User: The target is a DUF1428 domain-containing protein from Rhodobacterales: MYIEAMVAPVKSASKDEYVATSQAMAKLFKQHGALAYCECWGSDVPDGKRTSFPLAVALEKDETCAICFITYPDKATRDSCMEAVMSDPEAEAMFQSLPLDGARMIFGGFETVVSA

The starting binder is a nanobody, numbered sequentially along its chain: QVQLQESGGGLVQAGGSLRLSCAASGYTYITYIMGWYRQAPGKEREFVAAIRYSGRTEYADSVKGRFTISRDNAKNTVYLQMNSLKPEDTAVYYCAAALNPFSDLDYWGQGTQVTVSS

Structure prediction before any mutation:
């Protein structure tokens, strides 16, 4: 199983808009082979000293950490899903409408090494 | 890490043509946006052209109709066909890329010199 994960700062006041657009994106990713699409809103996130989720994205006072993780059967499926989504003009419109700061977003792909 | 490698620069007479290439390597994931910027001595770096993974393009007004950007997604390579070159096109041309639709252009090549003589 393969995971794509993202952490982004989102204006706390924009939560409803973020959720609505994320629902449309979730449908698109699942159409192209994603097993699950989970968008999570920061609820109990420590500030940290050396590092933390807030520090990693340079979170500002009026913002919330959002975490997205997308589950795939394997890396090949993740790669083909991302190719299809990045080629889709409708998806481009969704990306442009998401109320997140992409300059501070972090992301990457992960192999599942333990699953219980 | 992502590396951008430009090629195809050189010296050309006014009215001539050059084709620049830029290949992204060191990354097995797609580059969402690739593009070209240029900088003449004493001037700020300026936008020339960009192309998205979908093939959608954007051009600076100063190059429209003369320059054509294209990409080979299988090779993560972008091309800039430069026709009807003018002395004003003389600059260092930089390749740039963004890995996702939300970030700025975070990756830059070292640049290739284009010189247009009259």
């Amino acid at each position: 199983m393969y995971i794509e994960a993202m952490v982004a700062p989102v204006k706390s006041a924009s939560k409803d808009e973020y959720v609505a657009t994320s629902q449309a994106m979730a449908k698109l990713f699942k159409q192209h082979g994603a097993l699950a699409y989970c968008e999570c809103w920061g609820s109990d996130v420590p500030d940290g000293k050396r590092t933390s989720f807030p520090l990693a994205v340079a979170l500002e006072k009026d913002e919330t950490c959002a975490i997205c993780f997308i589950t795939y059967p394997d890396k090949a499926t993740r790669d083909s899903c991302m190719e299809a989504v990045m080629s889709d003009p409708e998806a481009e419109a969704m990306f442009q409408s998401l109320p997140l700061d992409g300059a501070r977003m972090i992301f990457g792909g992960f192999e599942t090494v333990v699953s219980a | 890490q992502v590396q951008l490698q430009e090629s195809g620069g050189g010296l050309v007479q006014a009215g001539g043509s050059l084709r620049l290439s830029c290949a992204a390597s060191g990354y097995t994931y797609i580059t969402y946006i690739m593009g070209w910027y240029r900088q003449a001595p004493g001037k700020e770096r300026e936008f020339v052209a960009a192309i998205r993974y979908s093939g959608r393009t954007e051009y600076a007004d100063s190059v429209k109709g003369r320059f054509t950007i294209s990409r080979d997604n299988a090779k993560n390579t972008v091309y800039l066909q430069m026709n009807s070159l003018k002395p004003e096109d003389t600059a260092v041309y930089y390749c740039a890329a963004a890995l996702n639709p939300f970030s700025d252009l975070d990756y830059w090549g070292q640049g290739t010199q284009v010189t247009v003589s009259s």

Where does it sit?

Advisor: Its three CDR loops cover a largely helical patch of the target, where hydrophobic M82, M86, F95 and F107 lie among charged R78, E83 and E92. All structures and outcomes here are computed predictions, with no lab measurement behind them. Each round substitutes binder residues in the best design so far and is compared with it.

User: In CDR1, Y32 rests on target M86 and F95. In CDR2, S54 touches target S87 and hydrogen-bonds to E92. Would Y32->R with S54->Q help or hurt?

Advisor: Hurt, by prediction, and no reliable binding arrangement emerges. Arginine may suit that hydrophobic surface poorly, though either substitution could be responsible.

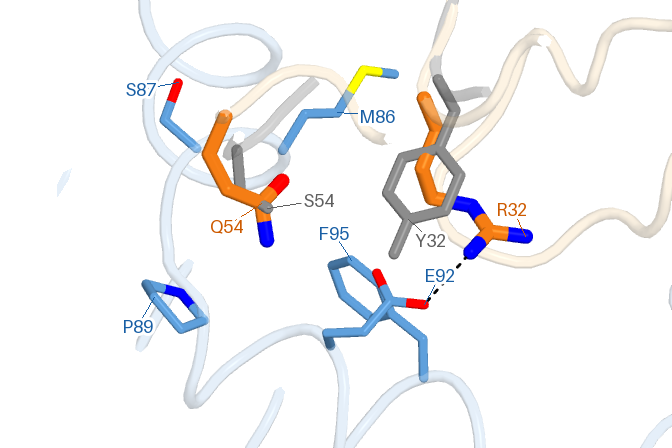
Y32->R and S54->Q near target M86, S87, E92 and F95, with old side chains gray, new ones orange and target residues blue. In every panel, a dashed line is a polar contact in that particular model; the description keeps to bonds found in a majority of the models.

User: R56 in CDR2 forms a salt bridge with target E92, and F102 in CDR3 contacts target F95, L98, L100, G102 and M105. Is R56->S with F102->G likely to strengthen binding?

Advisor: No, predicted binding weakens, and the binder's placement becomes uncertain. Removing both a charge pair and a large hydrophobic group probably costs too much.

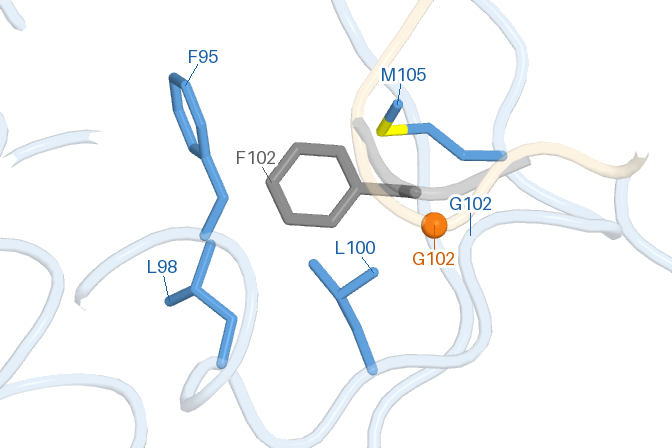
F102->G near target F95, L98, L100 and M105.

User: Y29 in CDR1 lies against target R78 and M82. Does Y29->R, with Y32->W and S54->Y at the sites already described, loosen the hold?

Advisor: No, the predicted hold is about the same, so the starting design stays. R29 pairs with target E4 and touches F107, but sits near the like charge of R78. W32 adds target E92, and Y54 adds P89 while keeping the hydrogen bond. Binder T28 gains a hydrogen bond to target K75, but R56 loses its salt bridge and P101 leaves target M86. Gains and losses may cancel.

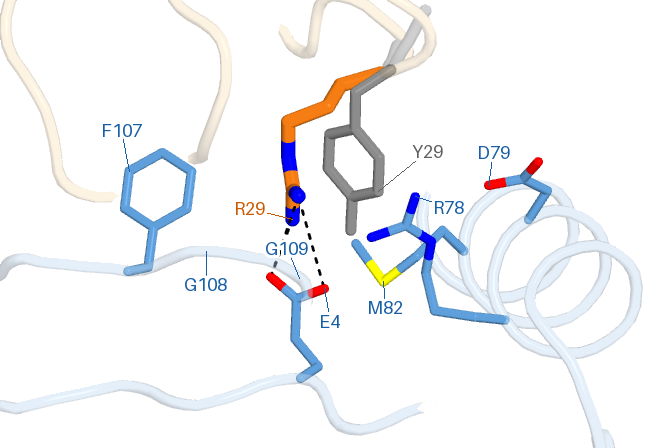
Y29->R near target E4, R78, M82 and F107.

User: Y53 in CDR2 hydrogen-bonds to target E83 and leans on M86, while N100 in CDR3 touches target F107. Up, down or flat after Y53->H and N100->V?

Advisor: Predicted binding is down, with no dependable structure. Histidine may be too short to bridge target E83 and M86 as tyrosine does.

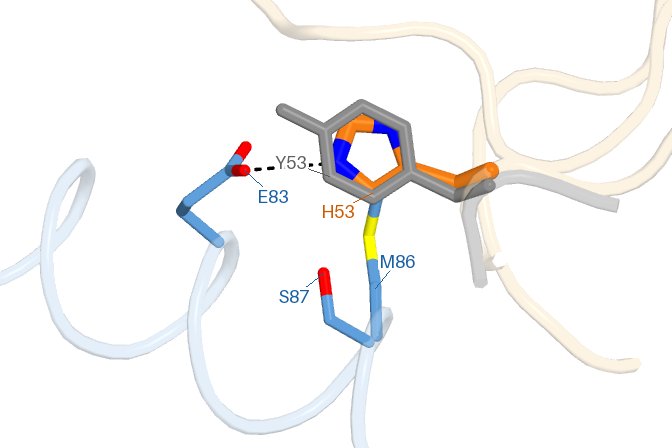
Y53->H near target E83, M86 and S87.

User: Would Y29->E, beside target R78 and M82, help or hurt together with R56->W, which replaces a partner of target E92?

Advisor: It is predicted to hurt, leaving the docking unresolved. Tryptophan cannot form a salt bridge, and glutamate might be repelled by target E4 despite the nearby R78.

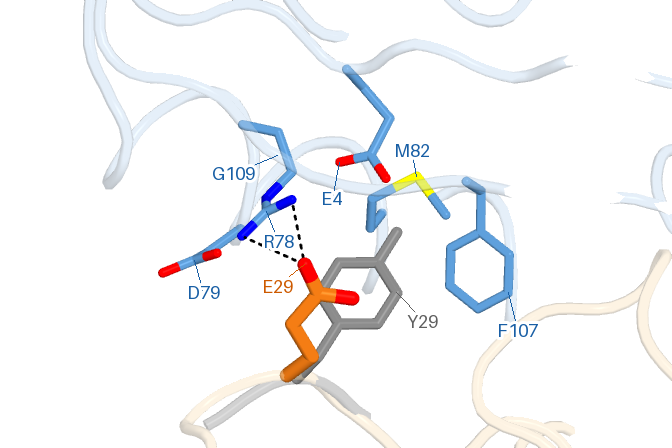
Y29->E near target E4, R78 and D79.

User: Y53 and S54 hydrogen-bond to target E83 and E92, respectively. Is Y53->Q with S54->M likely to strengthen binding?

Advisor: No, predicted binding is far weaker, with no trustworthy fit. Glutamine lacks the ring that covers target M86, and methionine lacks serine's hydroxyl, so both sites may suffer.

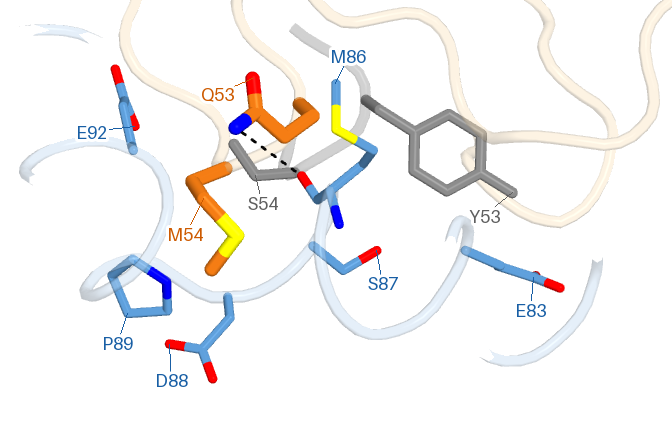
Y53->Q and S54->M near target E83, M86, S87 and E92.

User: I30 in CDR1 touches target M86, and F102 sits by target F95 and M105. Does I30->E with F102->I reduce the hold?

Advisor: Yes, the predicted hold is reduced, and the complex is uncertain. A negative charge near target E83 may be unwelcome, but isoleucine's share of the loss is unknown.

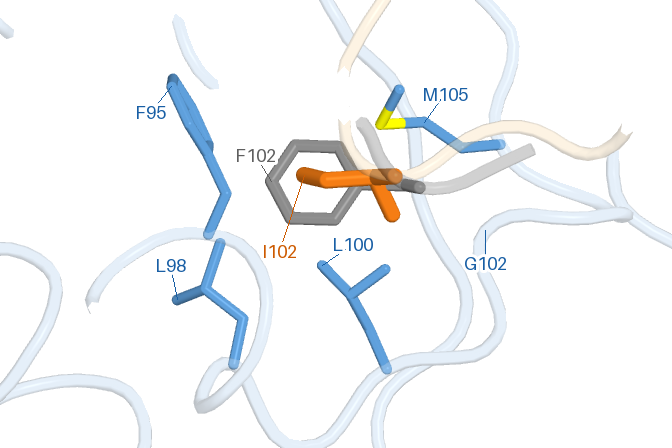
F102->I near target F95, L98, L100 and M105.

User: Y53 covers target E83 and M86, and N100 meets target F107. Up, down or flat after Y53->N and N100->D?

Advisor: Far down in the prediction, without a settled placement. Likely costs are the missing ring and a charge placed against a hydrophobic residue.

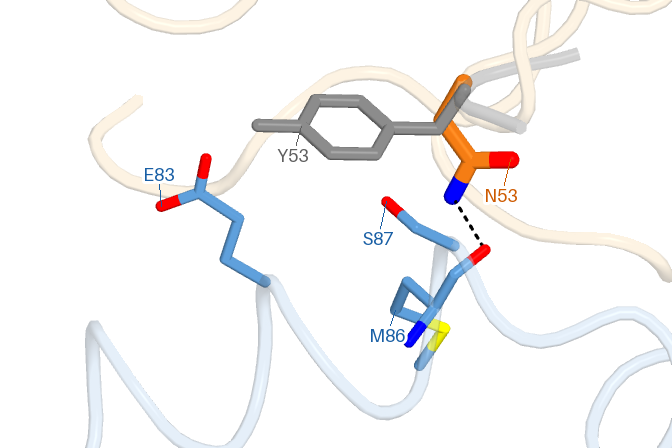
Y53->N near target E83, M86 and S87.

User: Would Y53->K and S54->E, at the hydrogen bonds to target E83 and E92, help or hurt?

Advisor: They are expected to hurt badly, and no credible complex forms. Lysine could pair with target E83, but it loses the ring, and glutamate probably repels target E92.

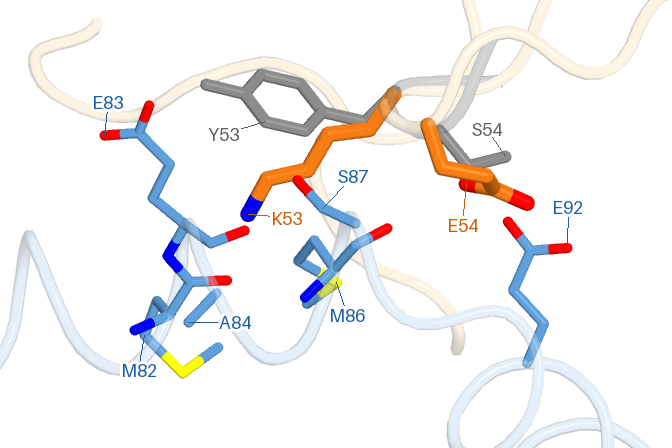
Y53->K and S54->E laid onto the earlier design's pose, near target E83, M86 and E92.

User: Is Y29->D, by target R78 and M82, likely to strengthen binding alongside Y53->Q and S54->N, by target E83 and E92?

Advisor: No, it probably weakens it greatly, and the predicted position is unreliable. Two aromatic rings give way to smaller polar groups, plausibly stripping cover from the target's methionines.

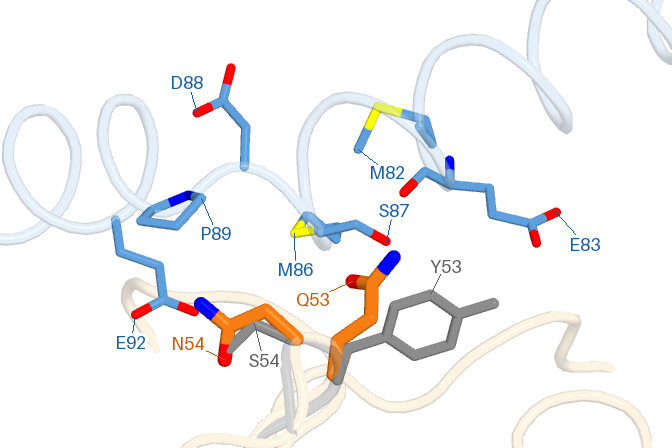
Y53->Q and S54->N laid onto the earlier design's pose, near target E83, M86 and E92.

User: Y29 touches target R78 and M82, S54 touches S87 and E92, and N100 touches F107. Do Y29->R, S54->Y and N100->M reduce the hold?

Advisor: No, the predicted hold becomes firmer, and all three carry forward. R29 again pairs with target E4, and Y54 spans target S87, P89 and E92. M100 spreads over target M82, M86, F95 and F107. Binder Y32 gains a hydrogen bond to target E92, while F102 leaves target L98 and L100. Flexible, nonpolar methionine seems suited to this patch, although the similar third round also differs at position 32, so its effect is not isolated.

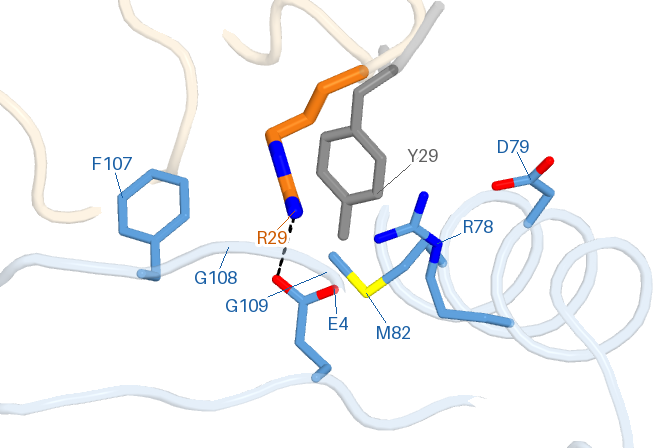
Y29->R near target E4, R78, F107 and G109.

User: Y32 now touches target M86 and hydrogen-bonds to E92, and F102 contacts target F95, G102 and M105. Up, down or flat after Y32->W and F102->V?

Advisor: Predicted binding is up, and both join the best design so far. W32 keeps the hydrogen bond and adds target V85, A91 and F95. V102 trades target M105 for Q96, while binder M100 shifts from target M82 and M86 toward M105. The larger indole plausibly fills the space better while still donating a hydrogen bond, though valine may contribute too.

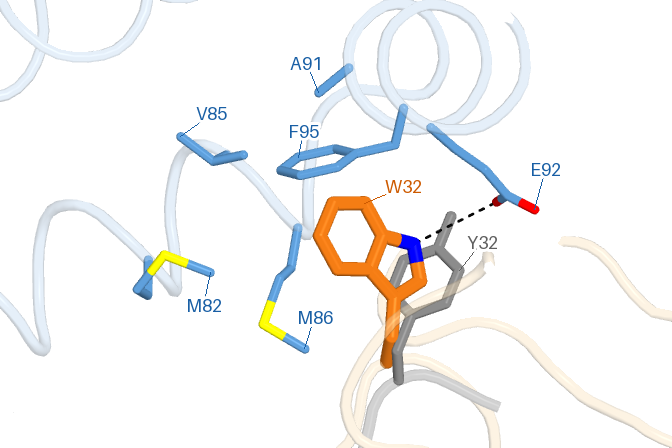
Y32->W near target V85, M86, A91, E92 and F95.

User: I30 contacts target E83 and M86. In CDR3, S103 grazes target G102 and A103, and D104 grazes A103. Would I30->V, S103->R and D104->T help or hurt?

Advisor: Hurt, by a large predicted margin. V30 keeps only target M86, R103 and T104 make no lasting contact, and V102 loses target Q96. These small changes hardly explain the drop; an altered CDR3 shape is one possibility.

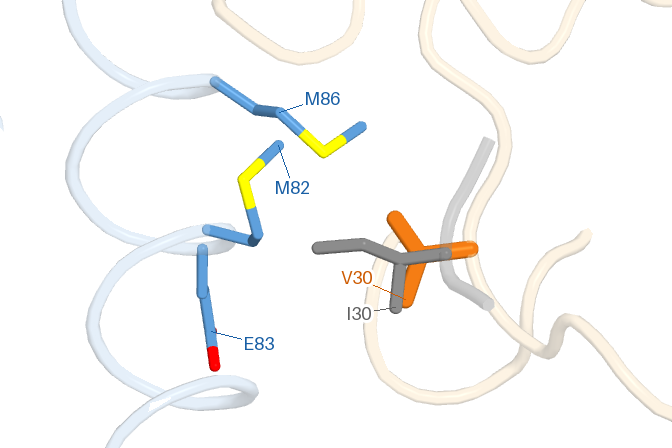
I30->V near target M82, E83 and M86.

User: R29 pairs with target E4, Y54 covers S87, P89 and E92, and M100 meets F95, M105 and F107. Are R29->Y, Y54->W and M100->Y likely to strengthen binding?

Advisor: No, predicted binding falls sharply, with no convincing arrangement. The salt bridge is forfeited, and the bulkier rings may not fit.

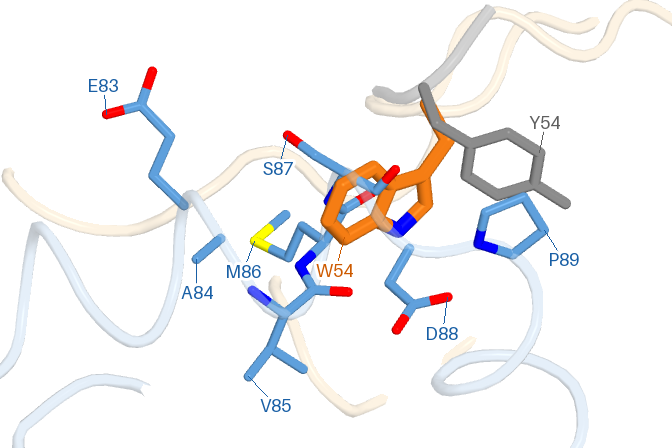
Y54->W laid onto the earlier design's pose, near target S87, D88 and P89.

User: R52 in CDR2 forms a salt bridge with target E92. Does R52->E reduce the hold, combined with R29->K by target E4 and I30->F by target E83 and M86?

Advisor: Yes, the predicted hold is greatly reduced, and the docking is doubtful. Charge reversal beside target E92 is a natural suspect, but the other two substitutions could matter.

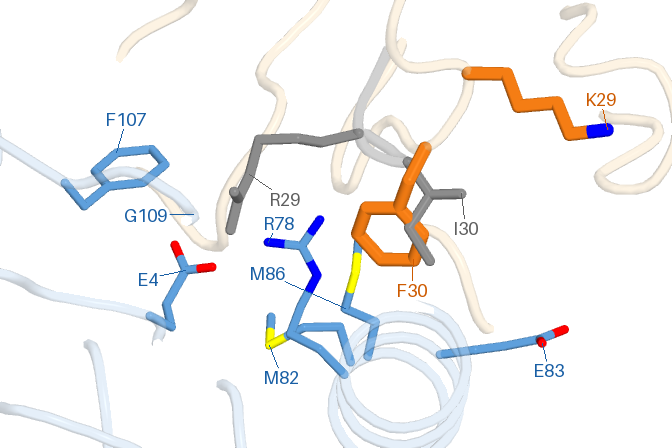
R29->K and I30->F laid onto the earlier design's pose, near target E4, R78, E83 and M86.

User: I30 still lies on target E83 and M86, and S103 brushes target G102 and A103. Up, down or flat after I30->K and S103->G?

Advisor: Up in the prediction, and both are kept. K30 touches only target M86, and G103 remains marginal, so contacts do not explain the gain. Lysine might complement the acidic surroundings, or glycine might relax the loop.

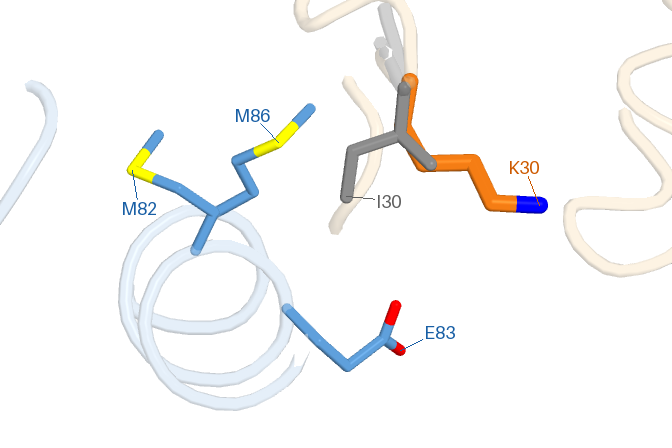
I30->K near target M82, E83 and M86.

User: In CDR3, L99 rests on target F107, and P101 on target E92 and F95. Would L99->I with P101->N help or hurt?

Advisor: Predicted binding suffers heavily. I99 keeps target F107, while N101 hydrogen-bonds to target E92 but loses F95. Binder W32 loses its own bond to that glutamate, and V102 moves from target Q96 to M105. Proline's rigidity and nonpolar surface may be worth more than the new bond.

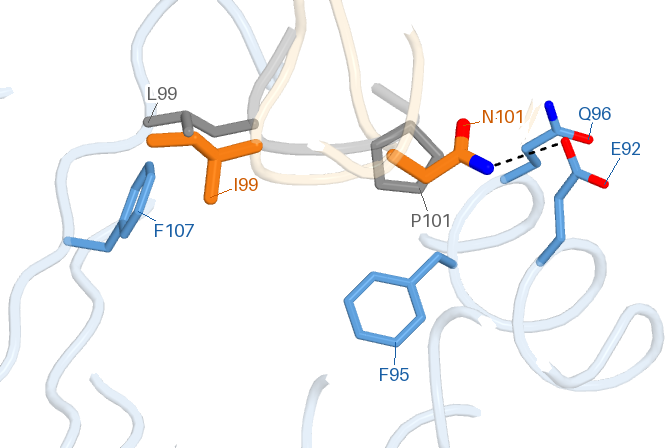
L99->I and P101->N near target E92, F95 and F107.

User: R29 meets target E4, W32 spans V85, M86, E92 and F95, and Y54 covers S87, P89 and E92. Are R29->F, W32->Y and Y54->S likely to strengthen binding?

Advisor: No, it is modelled as much weaker. F29 lies on target R78, M82 and M86 without a salt bridge. Y32 loses target V85 and F95, and S54 retains only S87. Less helix coverage and the missing charge pair probably add up.

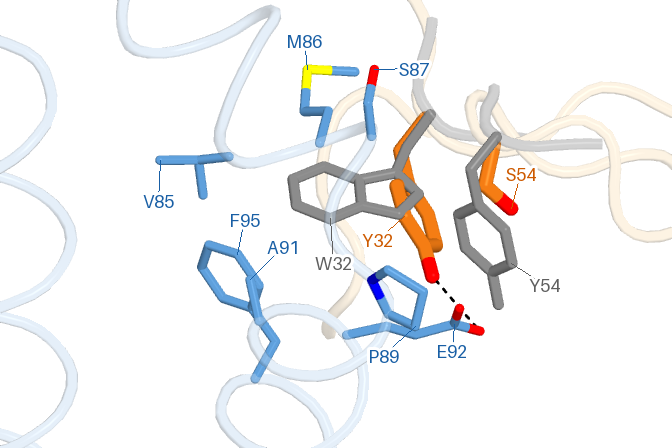
W32->Y and Y54->S near target V85, P89, E92 and F95.

User: R52 pairs with target E92, and V102 touches target F95, Q96 and G102. Does R52->N with V102->P reduce the hold?

Advisor: Yes, the predicted hold drops steeply, with no clear placement. Asparagine gives up the charge pair, and a second consecutive proline may distort CDR3.

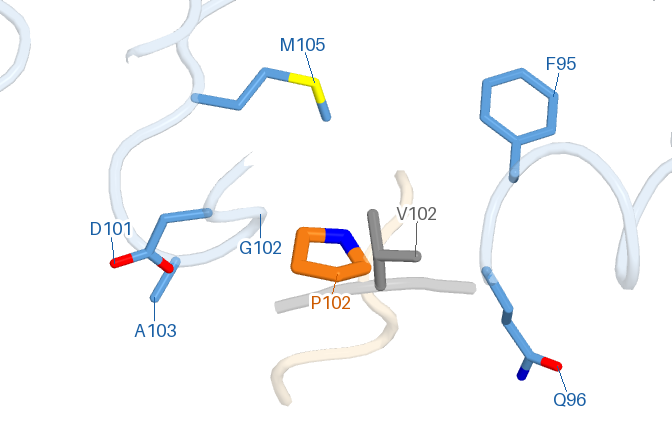
V102->P laid onto the earlier design's pose, near target F95, Q96 and G102.

User: Which design is best overall?

Advisor: The one carrying Y29->R, I30->K, Y32->W, S54->Y, N100->M, F102->V and S103->G. It has a confidently modelled interface and far better predicted binding than the start: QVQLQESGGGLVQAGGSLRLSCAASGYTRKTWIMGWYRQAPGKEREFVAAIRYYGRTEYADSVKGRFTISRDNAKNTVYLQMNSLKPEDTAVYYCAAALMPVGDLDYWGQGTQVTVSS

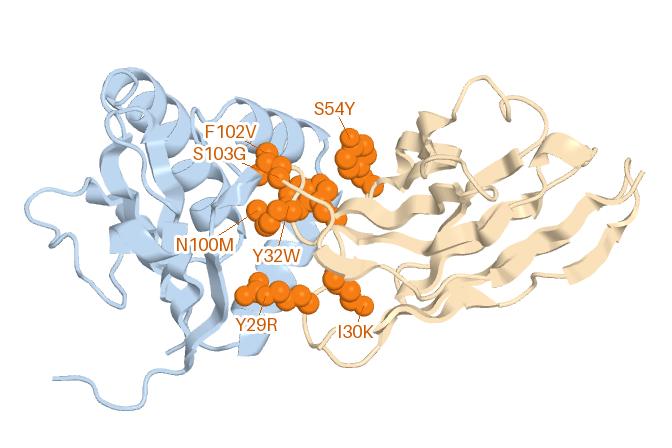
The final complex, with the target pale blue, the binder pale orange and side chains that differ from the start as orange spheres.

User: What does this target want from a binder?

Advisor: The predictions favor nonpolar cover for target M86, F95 and F107, from binder W32, L99, M100, P101 and a compact V102. They also favor partners for the target's glutamates: R29 for E4, Y53 for E83, and R52 and R56 plus the hydrogen-bonding rings of W32 and Y54 for E92. Lysine at binder position 30 and glycine at 103 are favored together, for unclear reasons.

They argue against acidic side chains at binder positions 29, 30, 52, 54 and 100, and against replacing Y53, P101 or the CDR2 arginines. Since substitutions always come in groups, each preference for a single position is an inference.